User: The target is 50S ribosomal protein L18e, from the DPANN group: MKLRNFTDNSKKELILALKKQHVKDKKQLWLDLAKRLNKASRNMPAVNLKKIEQNTKENDIVIVAGKILSDGELSKKITLCSFNASESALDKIKEANCKYIGFDELMKLKKLNNVKIMA

The starting design is an 80-residue minibinder: MKKVKKLFLYYKEKIEKLLESPAEIYIDEENGLFQLRYYDKNTNIYYYLNVDLEIYDEDEVKEELEDFYEDMLELKEKYQ

In silico complex, binder last:
Amino acid sequence: MKLRNFTDNSKKELILALKKQHVKDKKQLWLDLAKRLNKASRNMPAVNLKKIEQNTKENDIVIVAGKILSDGELSKKITLCSFNASESALDKIKEANCKYIGFDELMKLKKLNNVKIMA
Amino acid sequence: MKKVKKLFLYYKEKIEKLLESPAEIYIDEENGLFQLRYYDKNTNIYYYLNVDLEIYDEDEVKEELEDFYEDMLELKEKYQ
């Protein structure tokens, strides 16, 4: 089973969905994420698990408008959301009993109060 | 509503004094939306607090602001 097959079209659809969510609920978070995703592919952030671990607490929500890479370890139970993630990063996230969610699930969270965007 | 606005403004000032760096605030009293954002240049991390008064009461708002401020204290201790 292929886990991820991203195209320019799926990124455009996500950017549009985030802008629509901003109009709906007025949160600046969605507009900021849309802007970050609207960068050229070579300028998109790549963030290792090491940086995530160093800058998080239990139950934090971390968003990467780019790719999560696998260097490092996770010891806290956190929720992660990104546009893309390496297969080994996804394995480590699962092994650490962290949640990895998509942006559509992120936009549906009822209590989205404290959020960290890492780049 | 006025109490929540005062709390957000108080914590914005508190954060700016602590970190000697600006914090951003967005208040939409009509829709009960209160947002606080801090960018940390040392880590390149944006910290967002989003409060919707349809969901949160005033005591819960205070708790969320205190939790956000504790993240700012940790930033100061680790990186400044």

Where does it sit?

Model: The binder's third strand pairs with the target strand running from V115 to M118. Its first two strands lie near target K26, K27, Q28 and D32, while its second helix passes target Q54, K57, N113 and N114. Every structure and binding outcome here is a model's prediction, not a measurement.

User: Tell me plainly whether D71S helps or harms binding.

Model: It is predicted to help. In the binder's second helix, D71 forms salt bridges with target K57 and K116; serine instead hydrogen-bonds to K57. Binder Y48 also gains contact with target V115. The charge seems dispensable, though the contacts don't fully explain the improvement. D71S is carried forward.

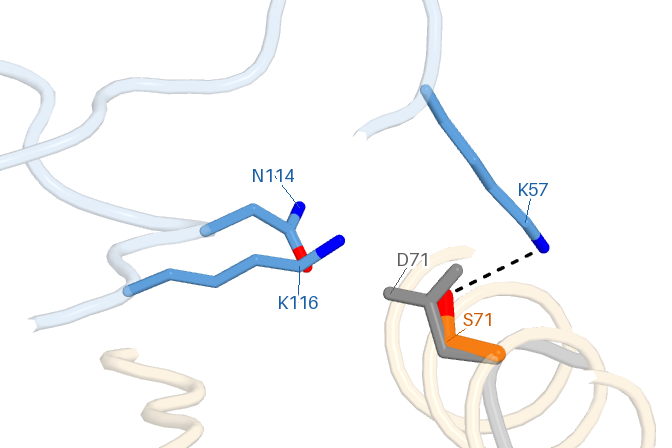
D71S beside target K57, N114 and K116, with the old side chain gray, the new one orange and target residues blue. These views use one predicted model apiece and draw its polar contacts as dashes; a bond that most other predictions lack is treated as absent in the text.

User: Is Y48F/E64R/D67P a stronger binder than the best design so far, or a weaker one?

Model: A far weaker one, by prediction. On the third strand, F48 keeps its backbone pairing but loses tyrosine's contact with target L29. In the second helix, R64 gives up hydrogen bonds to target N113 and N114, and P67 may disrupt the helix, since proline lacks a backbone NH. The blame can't be divided, and all three are dropped.

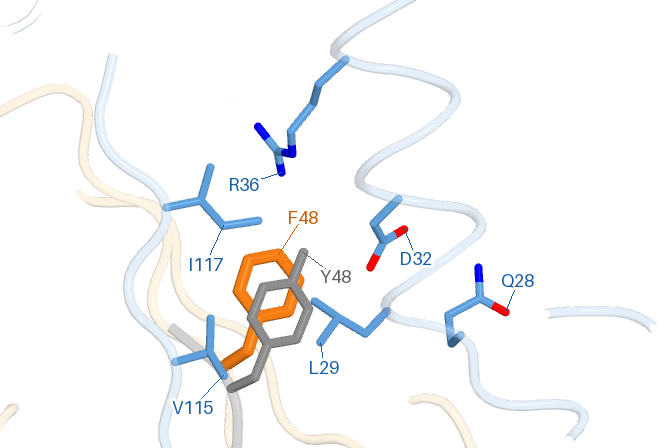
Y48F among target L29, D32, V115 and I117.

User: Up, down or flat: how does Q35A affect binding?

Model: Sharply down in the model, so glutamine stays. On the second strand, Q35 only grazes target Q28 in the best design so far, and alanine makes no lasting contact. That small change doesn't explain so large a loss.

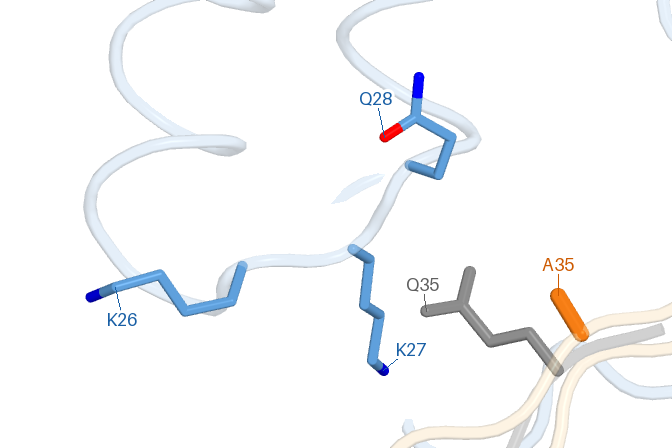
Q35A near target K26, K27 and Q28.

User: Were the binder to carry E64N, how would it fare?

Model: Likely on par, the predictions say, and it isn't kept. Asparagine hydrogen-bonds to target N113 and N114 just as glutamate does, suggesting that this helix position needs no negative charge.

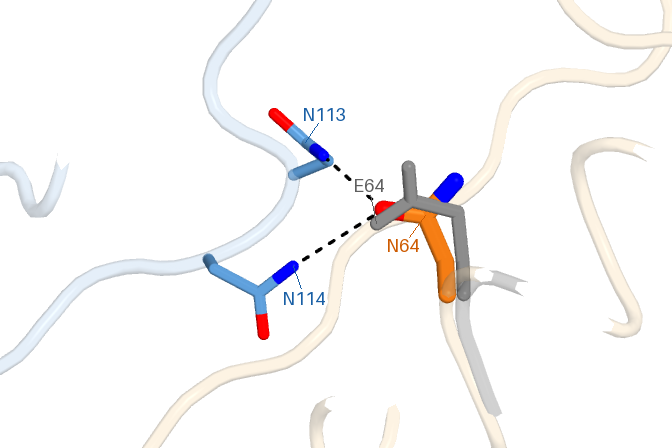
E64N beside target N113 and N114.

User: Is D28G/I45V/Y79T a gain or a loss?

Model: A large predicted loss. G28 gives up a faint contact with target K26, and glycine may loosen the first strand. On the third strand, the shorter V45 still touches target N55, K116 and M118 but no longer K51. Near the binder's end, T79 loses tyrosine's hydrogen bond to target N55, although binder K78 picks one up. No single edit can be blamed, and the set is discarded.

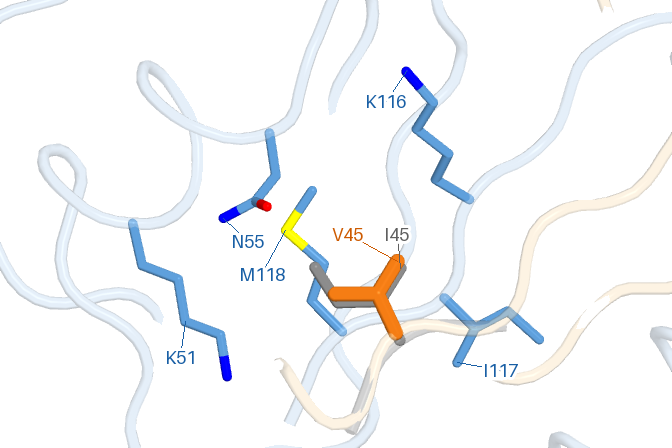
I45V among target K51, N55, K116 and M118.

User: Any binding penalty from N44D/N50I/I55Y?

Model: None; it's a predicted bonus. On the third strand, D44 turns a glancing contact with target R36 into a salt bridge. I50 trades asparagine's hydrogen bonds to the backbone of target L112 and N113 for packing against K27, L29 and L112, a greasy patch that plausibly suits isoleucine.

Loop residue Y55 lies against target K110 and K111 and bonds to K111 through the backbone, where isoleucine only brushed K110. Binder E60 also gains a salt bridge with target K111, while E64 loses its bond to target N114. The three edits share the credit and are all carried forward.

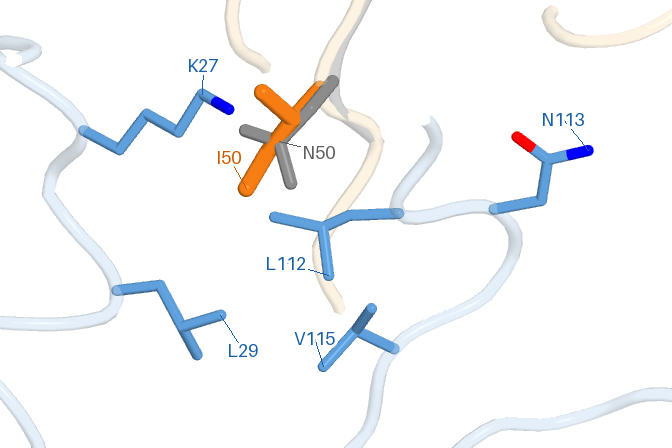
N50I beside target K27, L29 and L112.

User: Does Y48E help or harm?

Model: It harms predicted binding and is dropped. Tyrosine rests against target L29, V115 and I117 and hydrogen-bonds to D32. Glutamate keeps the backbone pairing and contact with V115, but loses the rest and puts a negative charge beside D32. Binder D44 also loses its salt bridge. Lost packing and repulsion probably both contribute.

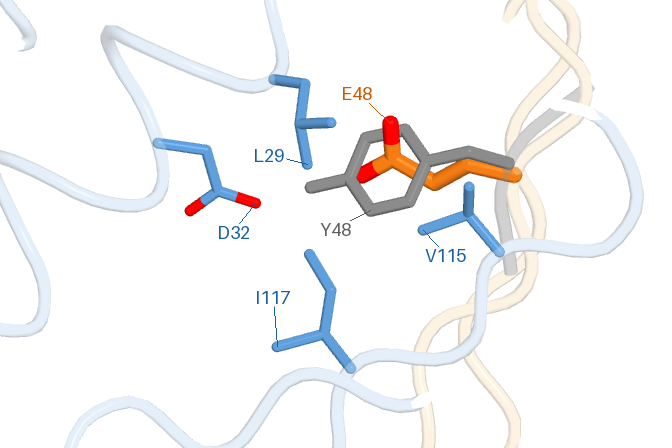
Y48E among target L29, D32, V115 and I117.

User: Stronger or weaker with Y26W/Q35M/I50R?

Model: Much weaker, as modelled. W26, on the first strand, touches target Q28 as tyrosine does. M35 cannot make the hydrogen bonds that glutamine now forms with the backbone of target K26 and Q28. R50 loses contact with target L29 and L112 and brings positive charge near K27. These last two edits are plausible culprits, but neither is isolated. None is kept.

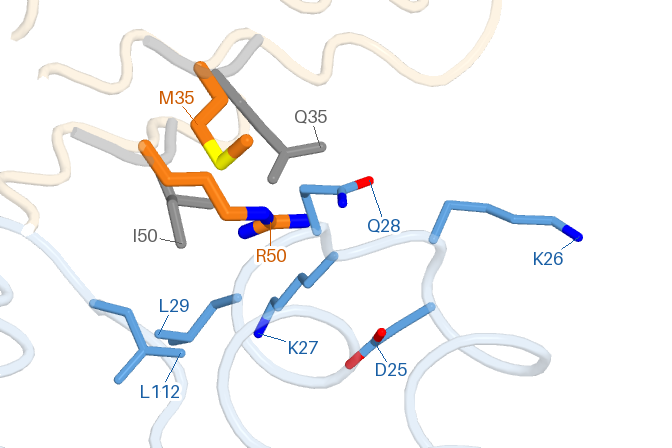
I50R and Q35M near target K26, K27, Q28, L29 and L112.

User: Up, down or flat for E74R?

Model: Flat, by prediction. In the second helix, glutamate hardly reaches target K57, while arginine lies against it. Even reversing the charge seems to matter little here, and E74 stays.

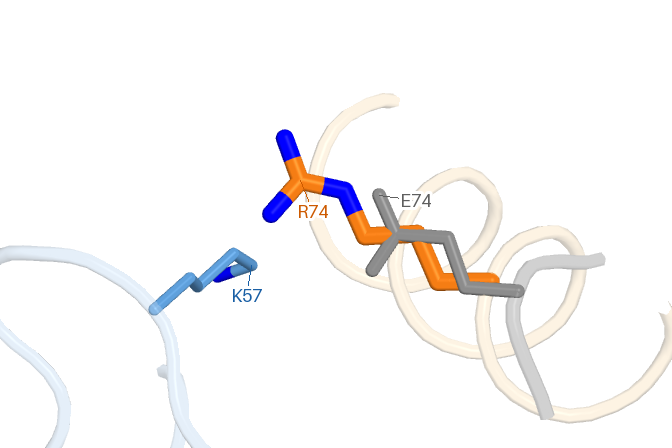
E74R beside target K57.

User: How would the binder fare with E64T?

Model: It is expected to be on par, and isn't adopted. Threonine still touches target N113 but loses the hydrogen bond to it, while binder Y56 gains one to the backbone of target L112. Position 64 appears tolerant of smaller polar residues.

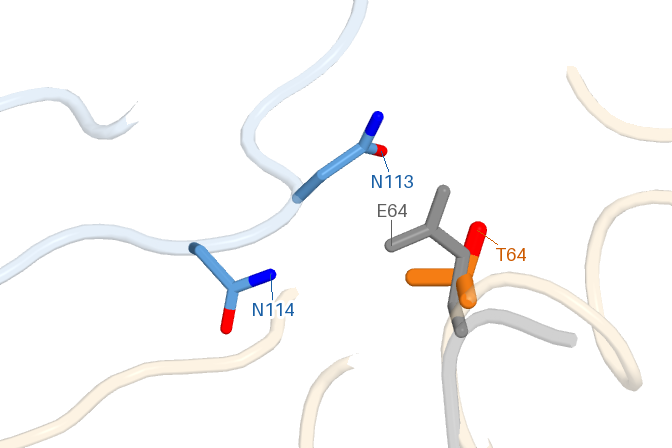
E64T beside target N113 and N114.

User: Is Y46A a gain or a loss?

Model: A computed gain, and it is carried forward. On the third strand, alanine gives up tyrosine's contact with target R36 but keeps the backbone hydrogen bond to I117. Binder D44 swaps its salt bridge with target R36 for a backbone bond to A119, and binder R37 ends up near the like-charged R36. Removing the ring may let the strands pair over a longer stretch, outweighing those costs.

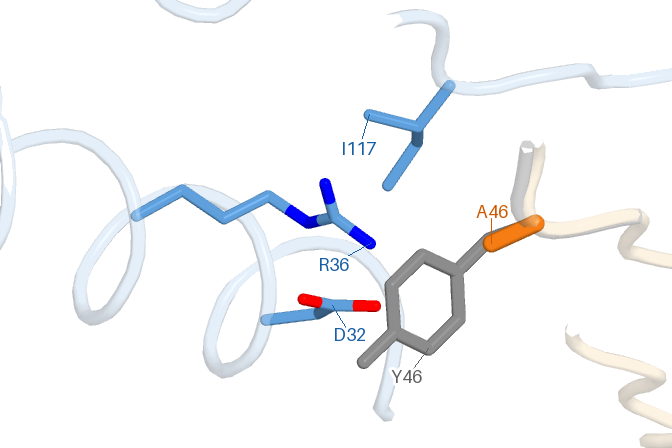
Y46A near target D32, R36 and I117.

User: Any penalty from K78R?

Model: None predicted, and no bonus either. Late in the second helix, arginine keeps lysine's hydrogen bond to the backbone of target Q54 and adds one to N55, but binder Y79 loses its own bond to N55. It looks like an even trade, and K78 stays.

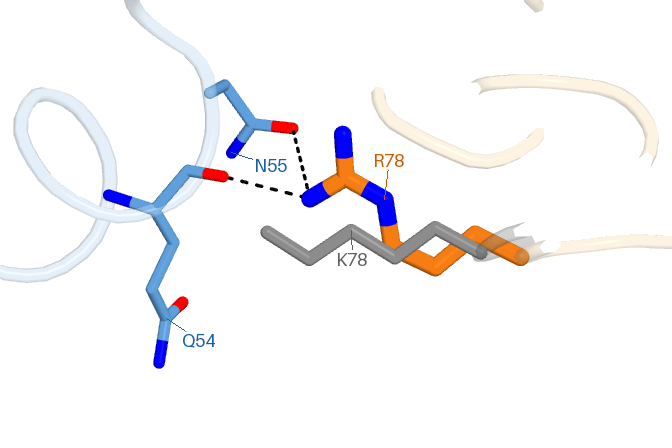
K78R beside target Q54 and N55.

User: Does A46W help or harm?

Model: The model says it harms. The backbone bond to target I117 survives, but binder D44 loses its pairing with target A119 and returns to the salt bridge with R36. Binder Q35 also loses packing against target Q28. Both tyrosine and tryptophan trail alanine, suggesting that bulk here hinders the strand pairing. A46 stays.

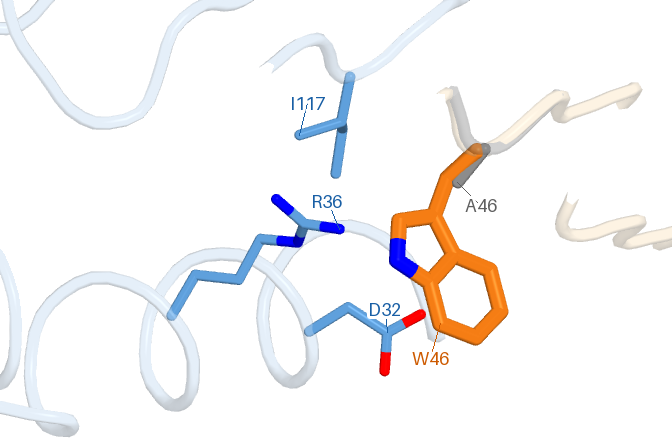
A46W near target D32, R36 and I117.

User: Is K2E a stronger binder or a weaker one?

Model: Neither; predicted binding is equivalent. Position 2 is in the first helix, where neither side chain engages the target. The edit isn't kept.

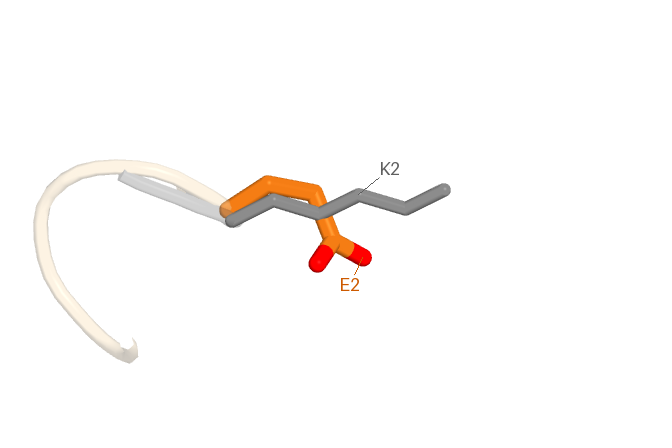
K2E, with no target residue close enough to draw.

User: Up, down or flat for E13K?

Model: Flat in the model, so E13 stays. This first-helix position also lies away from the target. Elsewhere, the hydrogen bond to target N55 passes from binder Y79 to K78, with no apparent consequence.

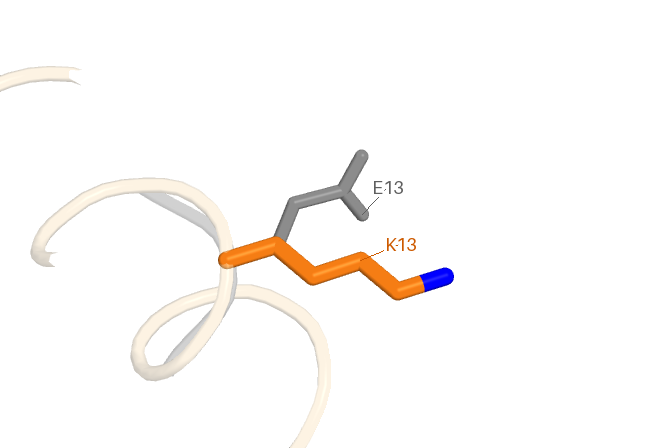
E13K, with no target residue near enough to show.

User: How would N31Y/D67N/K78R fare?

Model: Likely on par, going by the predictions. In a loop, Y31 newly reaches target D25 and K26 and hydrogen-bonds to the backbone of K24, while binder D28 gains a salt bridge with target K26. N67 remains at the fringe, and R78 again bonds to target Q54 and N55.

Along the third strand, however, D44 and L49 lose packing against target A119 and N113, and I50 loses its backbone bond to target L112. Gains and losses may cancel, and the set isn't adopted.

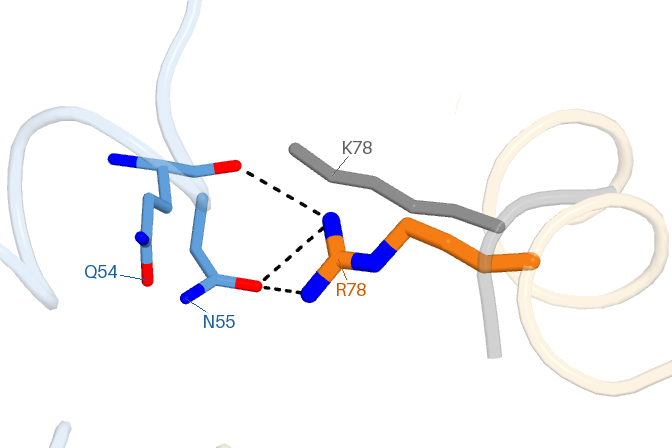
K78R, one edit of this set, beside target Q54 and N55.

User: Gain or loss with Q35E?

Model: A predicted wash, so Q35 stays. Glutamate still lies against target K27 and Q28 and hydrogen-bonds to the backbone of Q28, though no longer to K26. Given alanine's large loss, a longer polar side chain seems to be what this position needs.

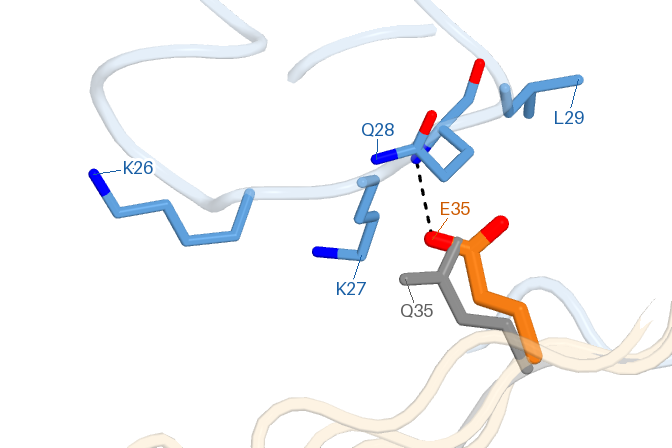
Q35E beside target K26, K27 and Q28.

User: Any penalty from S71V?

Model: None is expected, and no bonus either. Valine loses serine's hydrogen bond and only skims target K57 and K116, while binder E74 gains a salt bridge with K57. Serine's edge over aspartate therefore may not depend on its hydroxyl. S71 stays.

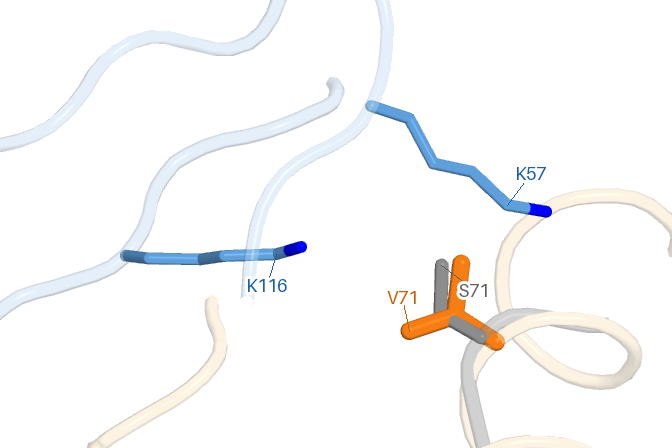
S71V near target K57 and K116.

User: Does Y55E help or harm?

Model: Neither, really, by prediction. Glutamate lies against target K110 and K111 as tyrosine does, so this loop position seems not to require a ring. The edit isn't kept.

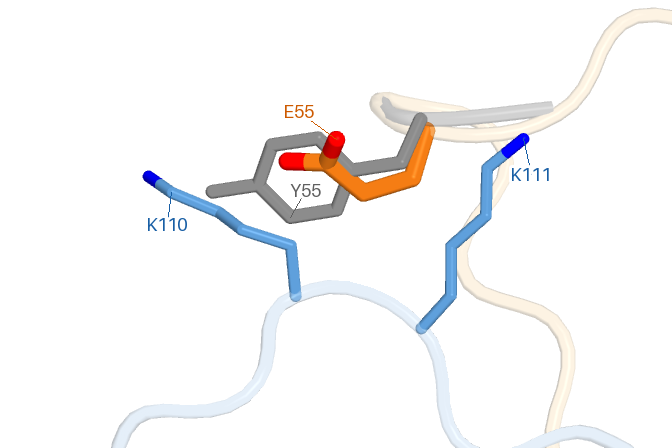
Y55E beside target K110 and K111.

User: Which design comes out best overall?

Model: The one carrying N44D/Y46A/N50I/I55Y/D71S. It is predicted to bind far better than the start, with a confidently modelled interface.

Its sequence is: MKKVKKLFLYYKEKIEKLLESPAEIYIDEENGLFQLRYYDKNTDIAYYLIVDLEYYDEDEVKEELEDFYESMLELKEKYQ

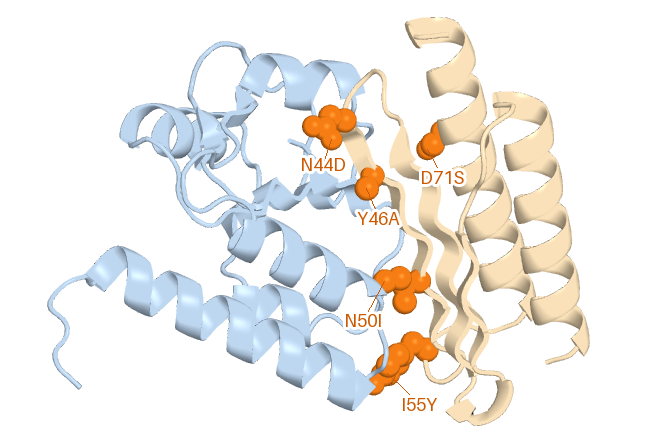
The final complex, with the target pale blue, the binder pale orange and side chains that differ from the start as orange spheres.

User: What does this target want from a binder?

Model: The predictions favor a binder strand, positions 44 to 50, paired along the target's backbone from A119 back to L112. Position 46 does best small, as alanine. Position 48 suits tyrosine, which covers target L29, V115 and I117 while hydrogen-bonding to D32. Isoleucine fits the nonpolar contacts at 45 and 50, and aspartate serves at 44, though those three are only changed alongside other edits.

Beside that strand, the predictions favor glutamine or glutamate at binder position 35, reaching the backbone of target Q28, and a small uncharged residue at 71. Binder positions 55, 64, 74 and 78 tolerate the alternatives tried singly, as do the distant 2 and 13.

They disfavor bulky rings at 46, alanine at 35 and negative charge at 48 beside target D32. Arginine at 50, proline at 67 and glycine at 28 also deserve caution, although each appears only within a losing combination.